Client: The target is a Band 7 domain-containing protein: MWIFTKYGFVSVVQHNSIDGYFQVKSRVIGPLEILWPEHTVEVIDWADYRFRITLKKELVNSVLLKQIQGVQYTSFKDECRKDIDYHDELVKIWSIMHNYQMNMERKVA

The starting nanobody, numbered sequentially rather than by an antibody scheme, is: QVQLVESGGGLVQVGGSLRLSCVVSGSIFSKSLMGWYRQAPGKRREMVADIKHTGEALYAGSVKGRFTISRDNAKKTSYLQMNNVKPEDTGVYYCRLNYRGEYWGQGTQVTVSS

Computed backbone of the complex, before any changes:
Amino acid sequence: MWIFTKYGFVSVVQHNSIDGYFQVKSRVIGPLEILWPEHTVEVIDWADYRFRITLKKELVNSVLLKQIQGVQYTSFKDECRKDIDYHDELVKIWSIMHNYQMNMERKVA
Amino acid sequence: QVQLVESGGGLVQVGGSLRLSCVVSGSIFSKSLMGWYRQAPGKRREMVADIKHTGEALYAGSVKGRFTISRDNAKKTSYLQMNNVKPEDTGVYYCRLNYRGEYWGQGTQVTVSS
């Protein structure tokens, strides 16, 4: 699952060898340190995702639930506008998904 | 600089026990994620166990209940206690430290004989 929080992007998958744990990944260290501040972020030099934390599923679920419960903004991109680098990537993602909508509407029409 | 030195590898009989040690030079040990990985011939290096600086231990399913990872912050040492070893535990065991970067030891050979 890919999740865009106001603190950054995280990828959440089942850990490939540890039952009861997720592997939580990001392209930058920031969202991992903000969301799980008491856990050391793993830095992997030669991996596709260089920043990772292995966490019990319950801890991941509880933190992500708090993120959704804390949504008070009416526009996600506007909430992120002060993080210029992240916001610029979010605008590109919006454009990709808008194009996806147009393509799918063309198939139905 | 950070250096990791493994010891304790060797030949062990099926069902036997072996204890691996990894001594770390440098000040970052107490903040680090410590781990043990292994590589069998013709296979990818795989995670065996990790231990967080808090003492929380994580195990691969294939070793859970048989292996125990521990750490001694005063001695800057990580340990892997291998009990009830199986032929599939044969391989080169690598100590790993992660703290704002990844550091590896040279590896120590473990061979499980029948």

Consultant: All structures and binding changes here are computed, and none is confirmed by measurement.

Client: Relative to the starting design, would L58F+Y99P be expected to raise or lower binding?

Consultant: Lower it, most likely. The binder's L58, in CDR2, rests against target I18, Y21 and T54, while Y99 in CDR3 grazes target T40. The variant has no reliable pose. Phenylalanine may crowd that patch, or proline may distort CDR3. The starting design remains the reference.

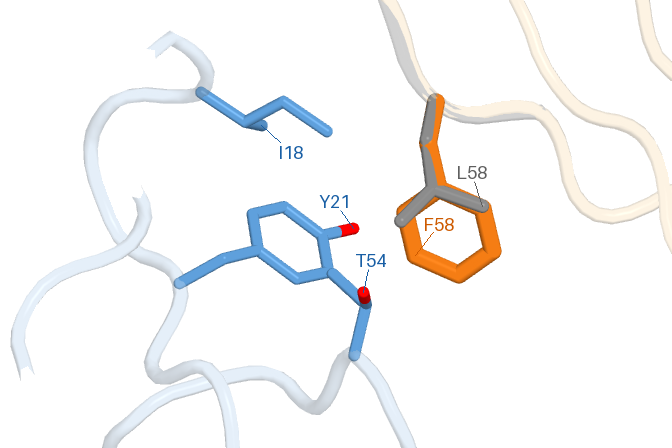
L58F, laid onto the earlier pose, near target I18, Y21 and T54, with the old side chain gray, the new one orange and target residues blue. Each close-up shows one of several predicted models, with close polar atoms joined by dashes; a bond that most other predictions lack is treated as absent in the text.

Client: What's the verdict on G101Y?

Consultant: Unfavourable, with weaker predicted binding. G101 in CDR3 only brushes target V43, and with tyrosine the complex becomes uncertain. The loop may need glycine's flexibility or lack room for a ring.

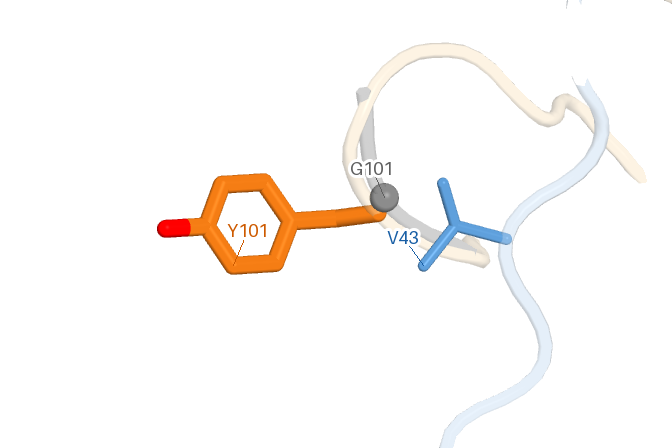
G101Y beside target V43.

Client: True or false: L33I+L58I would outperform the reference.

Consultant: True, it is predicted to, and it becomes the reference. In CDR1, L33 lies against target E42, and I33 reaches T40 too. I58 keeps leucine's partners, target I18, Y21 and T54. The binder's R96 stops packing against E42 but retains their salt bridge, and its E102 no longer sits near the like-charged target D45. Isoleucine branches closer to the backbone and may fit better, though neither swap can be credited alone.

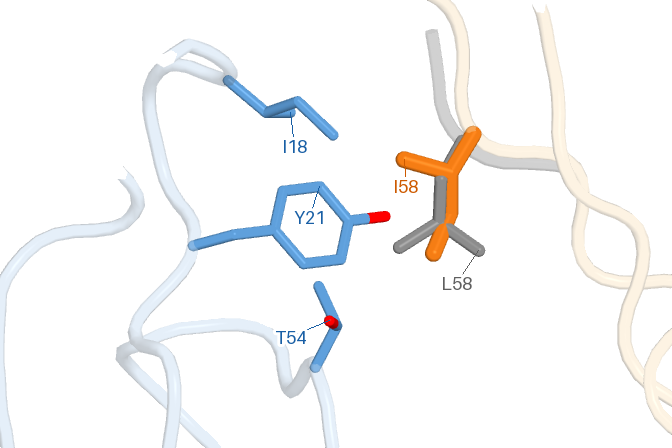
L58I with target I18, Y21 and T54.

Client: Would I33V+R96P be expected to raise or lower binding?

Consultant: Lower it sharply, most likely, with no dependable pose. Valine shortens the side chain touching target T40 and E42. Proline at 96, at the base of CDR3, removes the charge that pairs with E42. Either could be responsible.

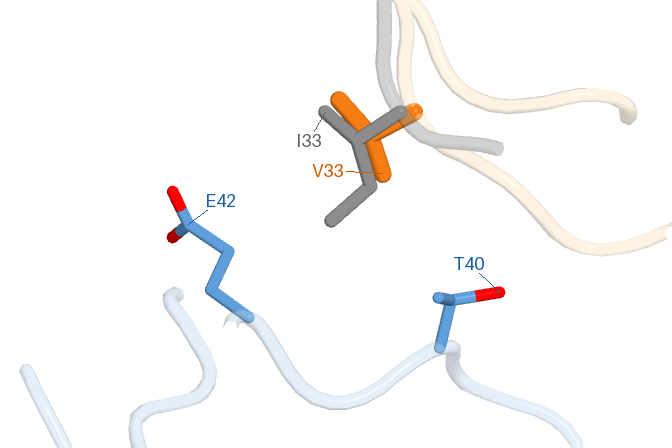
I33V, laid onto the earlier pose, near target T40 and E42.

Client: What's the verdict on K31R+N98Q?

Consultant: Very unfavourable in the prediction, which finds no settled complex. K31 in CDR1 hydrogen-bonds to target T40 through its own backbone, which arginine could in principle preserve. N98 in CDR3 lies against target E42 and hydrogen-bonds to the V43 backbone. Glutamine's extra carbon might misplace the amide, but the swaps aren't separated.

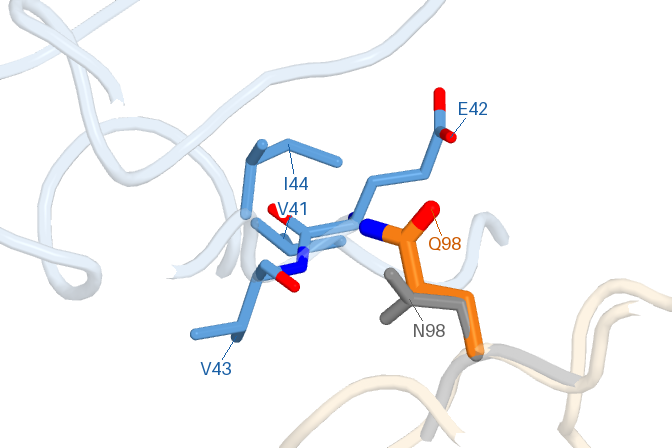
N98Q, laid onto the earlier pose, along target V41 to I44.

Client: True or false: T54Y+G101L would beat the reference.

Consultant: False, it is predicted to fall far short, and its placement is unclear. The binder's T54, in CDR2, skims target E38, and G101 skims target V43. Both swaps add bulk at the interface's edge, where light contact need not mean spare room.

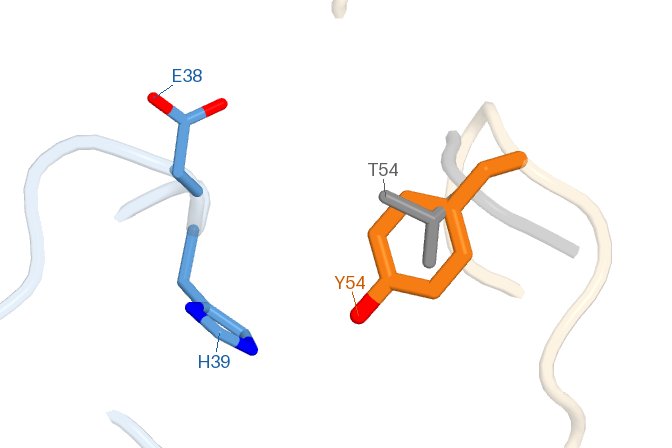
T54Y near target E38 and H39.

Client: Is R100W predicted to raise or lower binding?

Consultant: Lower it greatly, most likely. R100 in CDR3 only lightly touches target E33 and V43, yet tryptophan leaves no credible pose. Perhaps the positive charge matters near acidic E33, or the rigid ring doesn't fit.

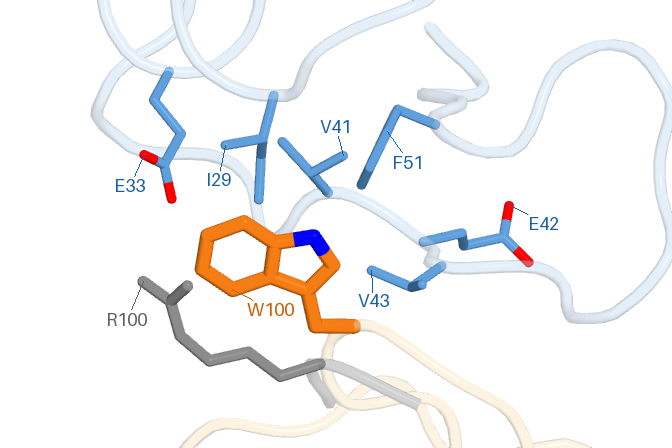
R100W, laid onto the earlier pose, near target I29, E33, V43 and F51.

Client: What's the verdict on K52R+I58A?

Consultant: Strongly unfavourable, with much weaker predicted binding and no clear docking. K52 in CDR2 hydrogen-bonds to target H39 and the backbone of target T54, and arginine's broader tip may not suit that geometry. Alanine, meanwhile, removes most of the hydrophobic side chain covering target I18 and Y21. The loss could come from either.

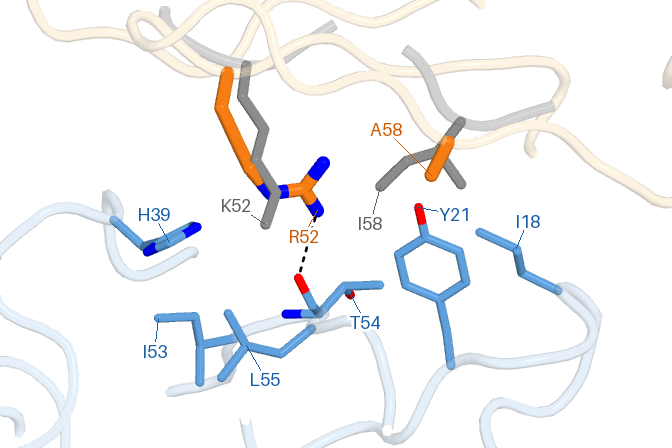
K52R+I58A with target I18, Y21, H39 and T54.

Client: True or false: R100Y would outperform the reference.

Consultant: False, it is expected to do far worse. As with tryptophan, the light contacts with target E33 and V43 give way to an unresolved complex. Both aromatic results suggest that arginine's charge or flexibility counts here.

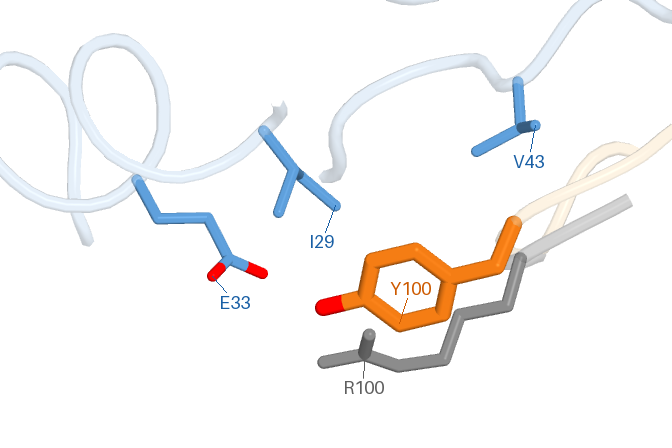
R100Y, laid onto the earlier pose, near target I29, E33 and V43.

Client: Would K52E be expected to raise or lower binding?

Consultant: Neither; predicted binding is about the same, so the reference stays. Glutamate trades lysine's hydrogen bonds to target H39 and T54 for bonds to target T40, including its backbone. The binder's K31 gains a bond to the target P37 backbone, while its E56 loses one to target Y21. These changes seem to cancel, so position 52 apparently needs no positive charge.

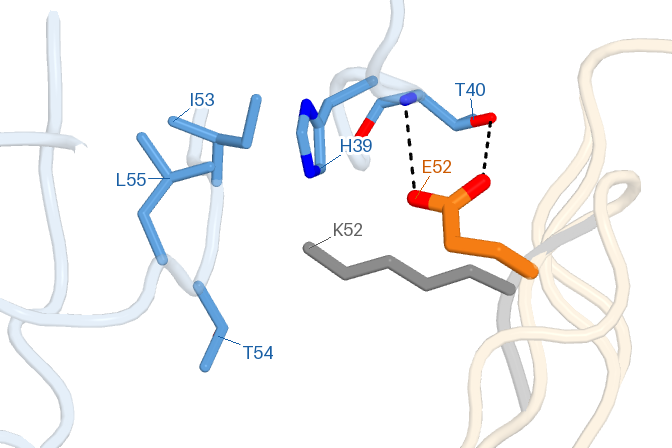
K52E among target H39, T40 and T54.

Client: What's the verdict on I33G+R96P?

Consultant: Very unfavourable, as modelled, and no pose holds up. Glycine removes the side chain meeting target T40 and E42, and proline again forfeits the E42 salt bridge. R96P is a shared suspect with the I33V round, but it never appears alone.

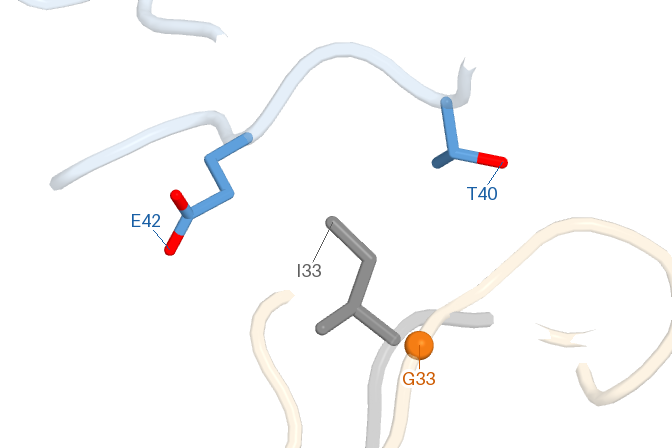
I33G, laid onto the earlier pose, near target T40 and E42.

Client: True or false: K52Q would outperform the reference.

Consultant: True, by a wide predicted margin, and it is the new reference. In place of lysine's bonds to target H39 and T54, glutamine nestles against H39 and T40 and hydrogen-bonds to the T40 backbone. The binder's E56 gains a bond to H39, and its N98 now presses against target V43. Glutamate also reached that backbone and only tied, so the advantage may lie in close packing without a charge near the target's acidic loop.

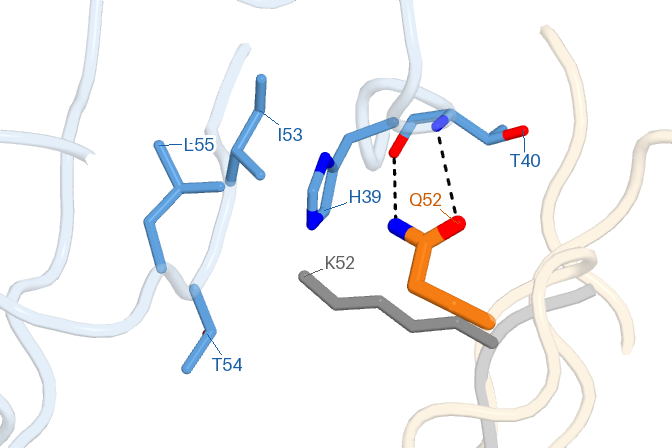
K52Q among target H39, T40 and T54.

Client: Is H53S+N98M expected to raise or lower binding?

Consultant: Lower it, most likely. H53 in CDR2 bonds to the target E38 backbone and leans on T40; serine keeps that bond and hydrogen-bonds to T40. Methionine at 98 still touches target E42 and V43 but loses asparagine's bond to the V43 backbone. The binder's E56 also loses its bond to target H39. New packing, of binder T54 against target E38 and H39 and of E56 against target Y21, apparently doesn't compensate.

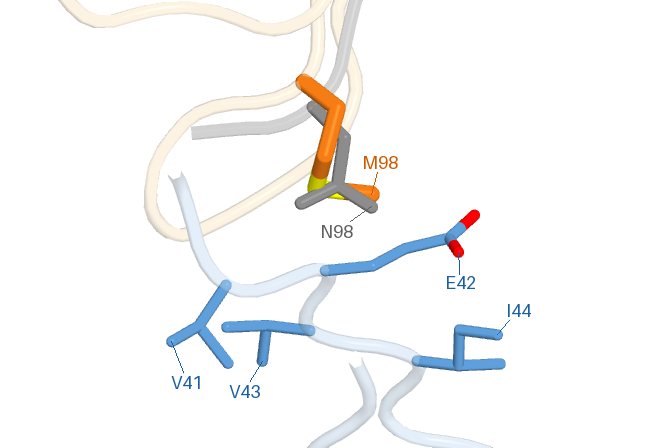
N98M along target V41 to I44.

Client: What's the verdict on H53Q?

Consultant: Favourable: predicted binding improves, and this becomes the reference. Glutamine gives up histidine's bond to the target E38 backbone and hydrogen-bonds to target T40 instead of resting on it. The binder's E56, in CDR2, lets go of target H39 and settles against target K56 in a salt bridge. That charge pair may explain the gain better than position 53's own contact.

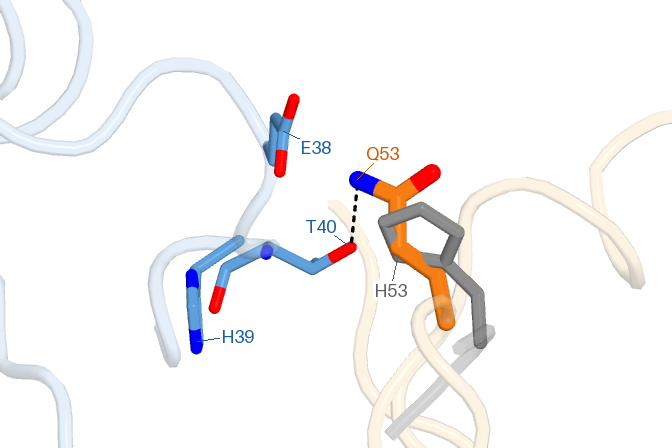
H53Q with target E38, H39 and T40.

Client: True or false: Y99Q would beat the reference.

Consultant: False, it is predicted to do far worse. Y99 merely grazes target T40, and glutamine makes no lasting contact. The binder's K31 loses its backbone bond to T40, although framework M47 gains contact with target I18 and E102 bonds to target W46. The ring may help hold the binding loops in place, but the contacts don't explain so large a drop.

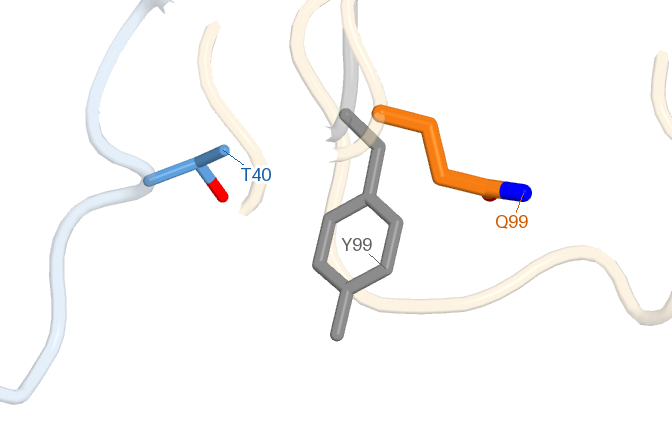
Y99Q near target T40.

Client: Would A57L+E102P be expected to raise or lower binding?

Consultant: Lower it a great deal, most likely, with no trustworthy pose. A57 in CDR2 hardly meets target Y21, and E102 in CDR3 hardly meets target V43 and W46. Such faint contacts explain little; added bulk or a proline-constrained backbone might disturb the loops.

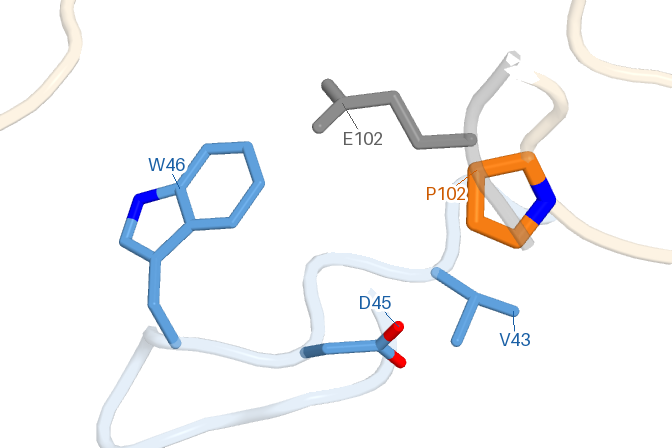
E102P near target V43, D45 and W46.

Client: What's the verdict on S32Q+N98M?

Consultant: Very unfavourable in the prediction, and the binding mode is unresolved. S32 in CDR1 just brushes target T40, where glutamine may be too large. Methionine again cannot make N98's side-chain hydrogen bond to the target V43 backbone. N98M still docked alongside H53S, so S32Q may add harm, though the reference has changed since.

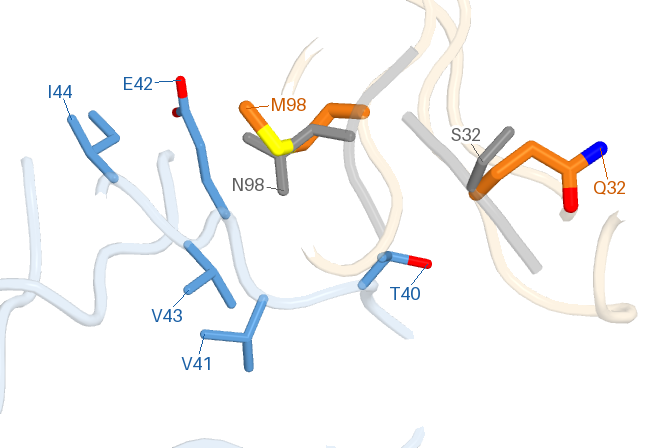
S32Q+N98M along target T40 to I44.

Client: True or false: Y59M+G101S would outperform the reference.

Consultant: False, it is expected to underperform. Position 59 in CDR2 barely reaches target I18 with either side chain. S101 brushes target D45 as well as V43, and the binder's R96 regains packing against target E42. These contacts don't account for the decline, though every variant replacing G101 so far ranks lower.

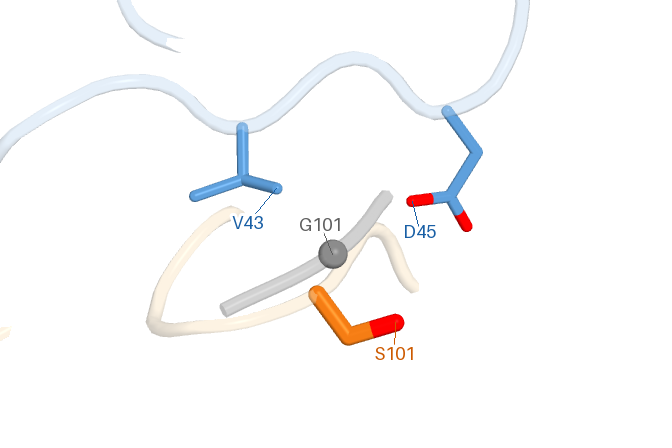
G101S near target V43 and D45.

Client: Is Q52S predicted to raise or lower binding?

Consultant: Lower it steeply, most likely, leaving no convincing pose. Serine is probably too short to lie against target H39 and T40 and reach the T40 backbone as glutamine does. Being neutral and polar seems insufficient.

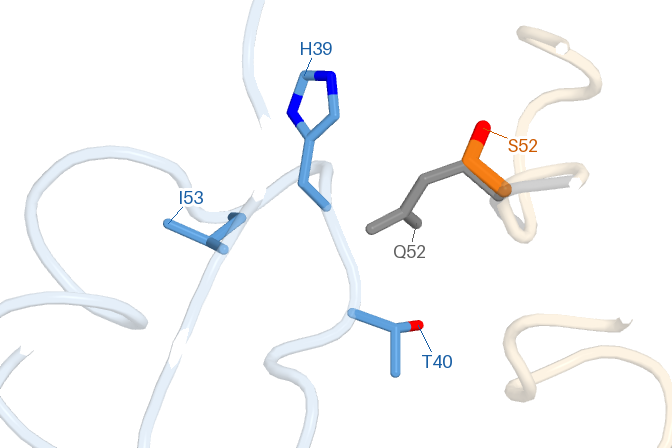
Q52S near target H39, T40 and I53.

Client: Which design comes out best?

Consultant: The one carrying L33I+K52Q+H53Q+L58I, which is predicted to bind far better than the start, with a confidently modelled interface: QVQLVESGGGLVQVGGSLRLSCVVSGSIFSKSIMGWYRQAPGKRREMVADIQQTGEAIYAGSVKGRFTISRDNAKKTSYLQMNNVKPEDTGVYYCRLNYRGEYWGQGTQVTVSS

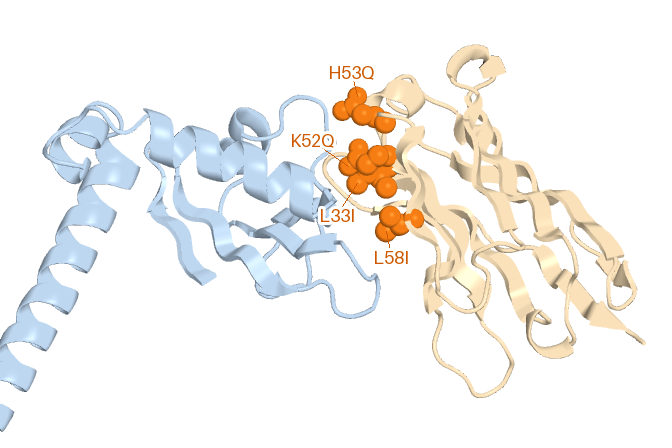
The final complex, with the target pale blue, the binder pale orange and side chains that differ from the start as orange spheres.

Client: So what does this target want from a binder?

Consultant: The predictions favour a close, largely polar fit along the target loop from E38 to V43. Target T40 is central, hydrogen-bonding to the binder's K31 backbone, Q52 and Q53, and touching I33. Position 52 seems to need a neutral side chain with glutamine's reach. N98 supplies a short amide for the target V43 backbone, and I58 a medium-sized hydrophobic group for target I18 and Y21.

Complementary charges complete the final model. Binder R96 pairs with target E42, binder E56 with target K56 while also bonding to Y21, and binder R100 with target E33 while lying against I29.

The predictions also favour keeping Y99 and G101, and avoiding aromatics at 100 and serine at 52. Prolines in CDR3, smaller residues at 33 and 58, and extra bulk at 32, 54 and 57 look risky too, though that evidence comes only from paired swaps.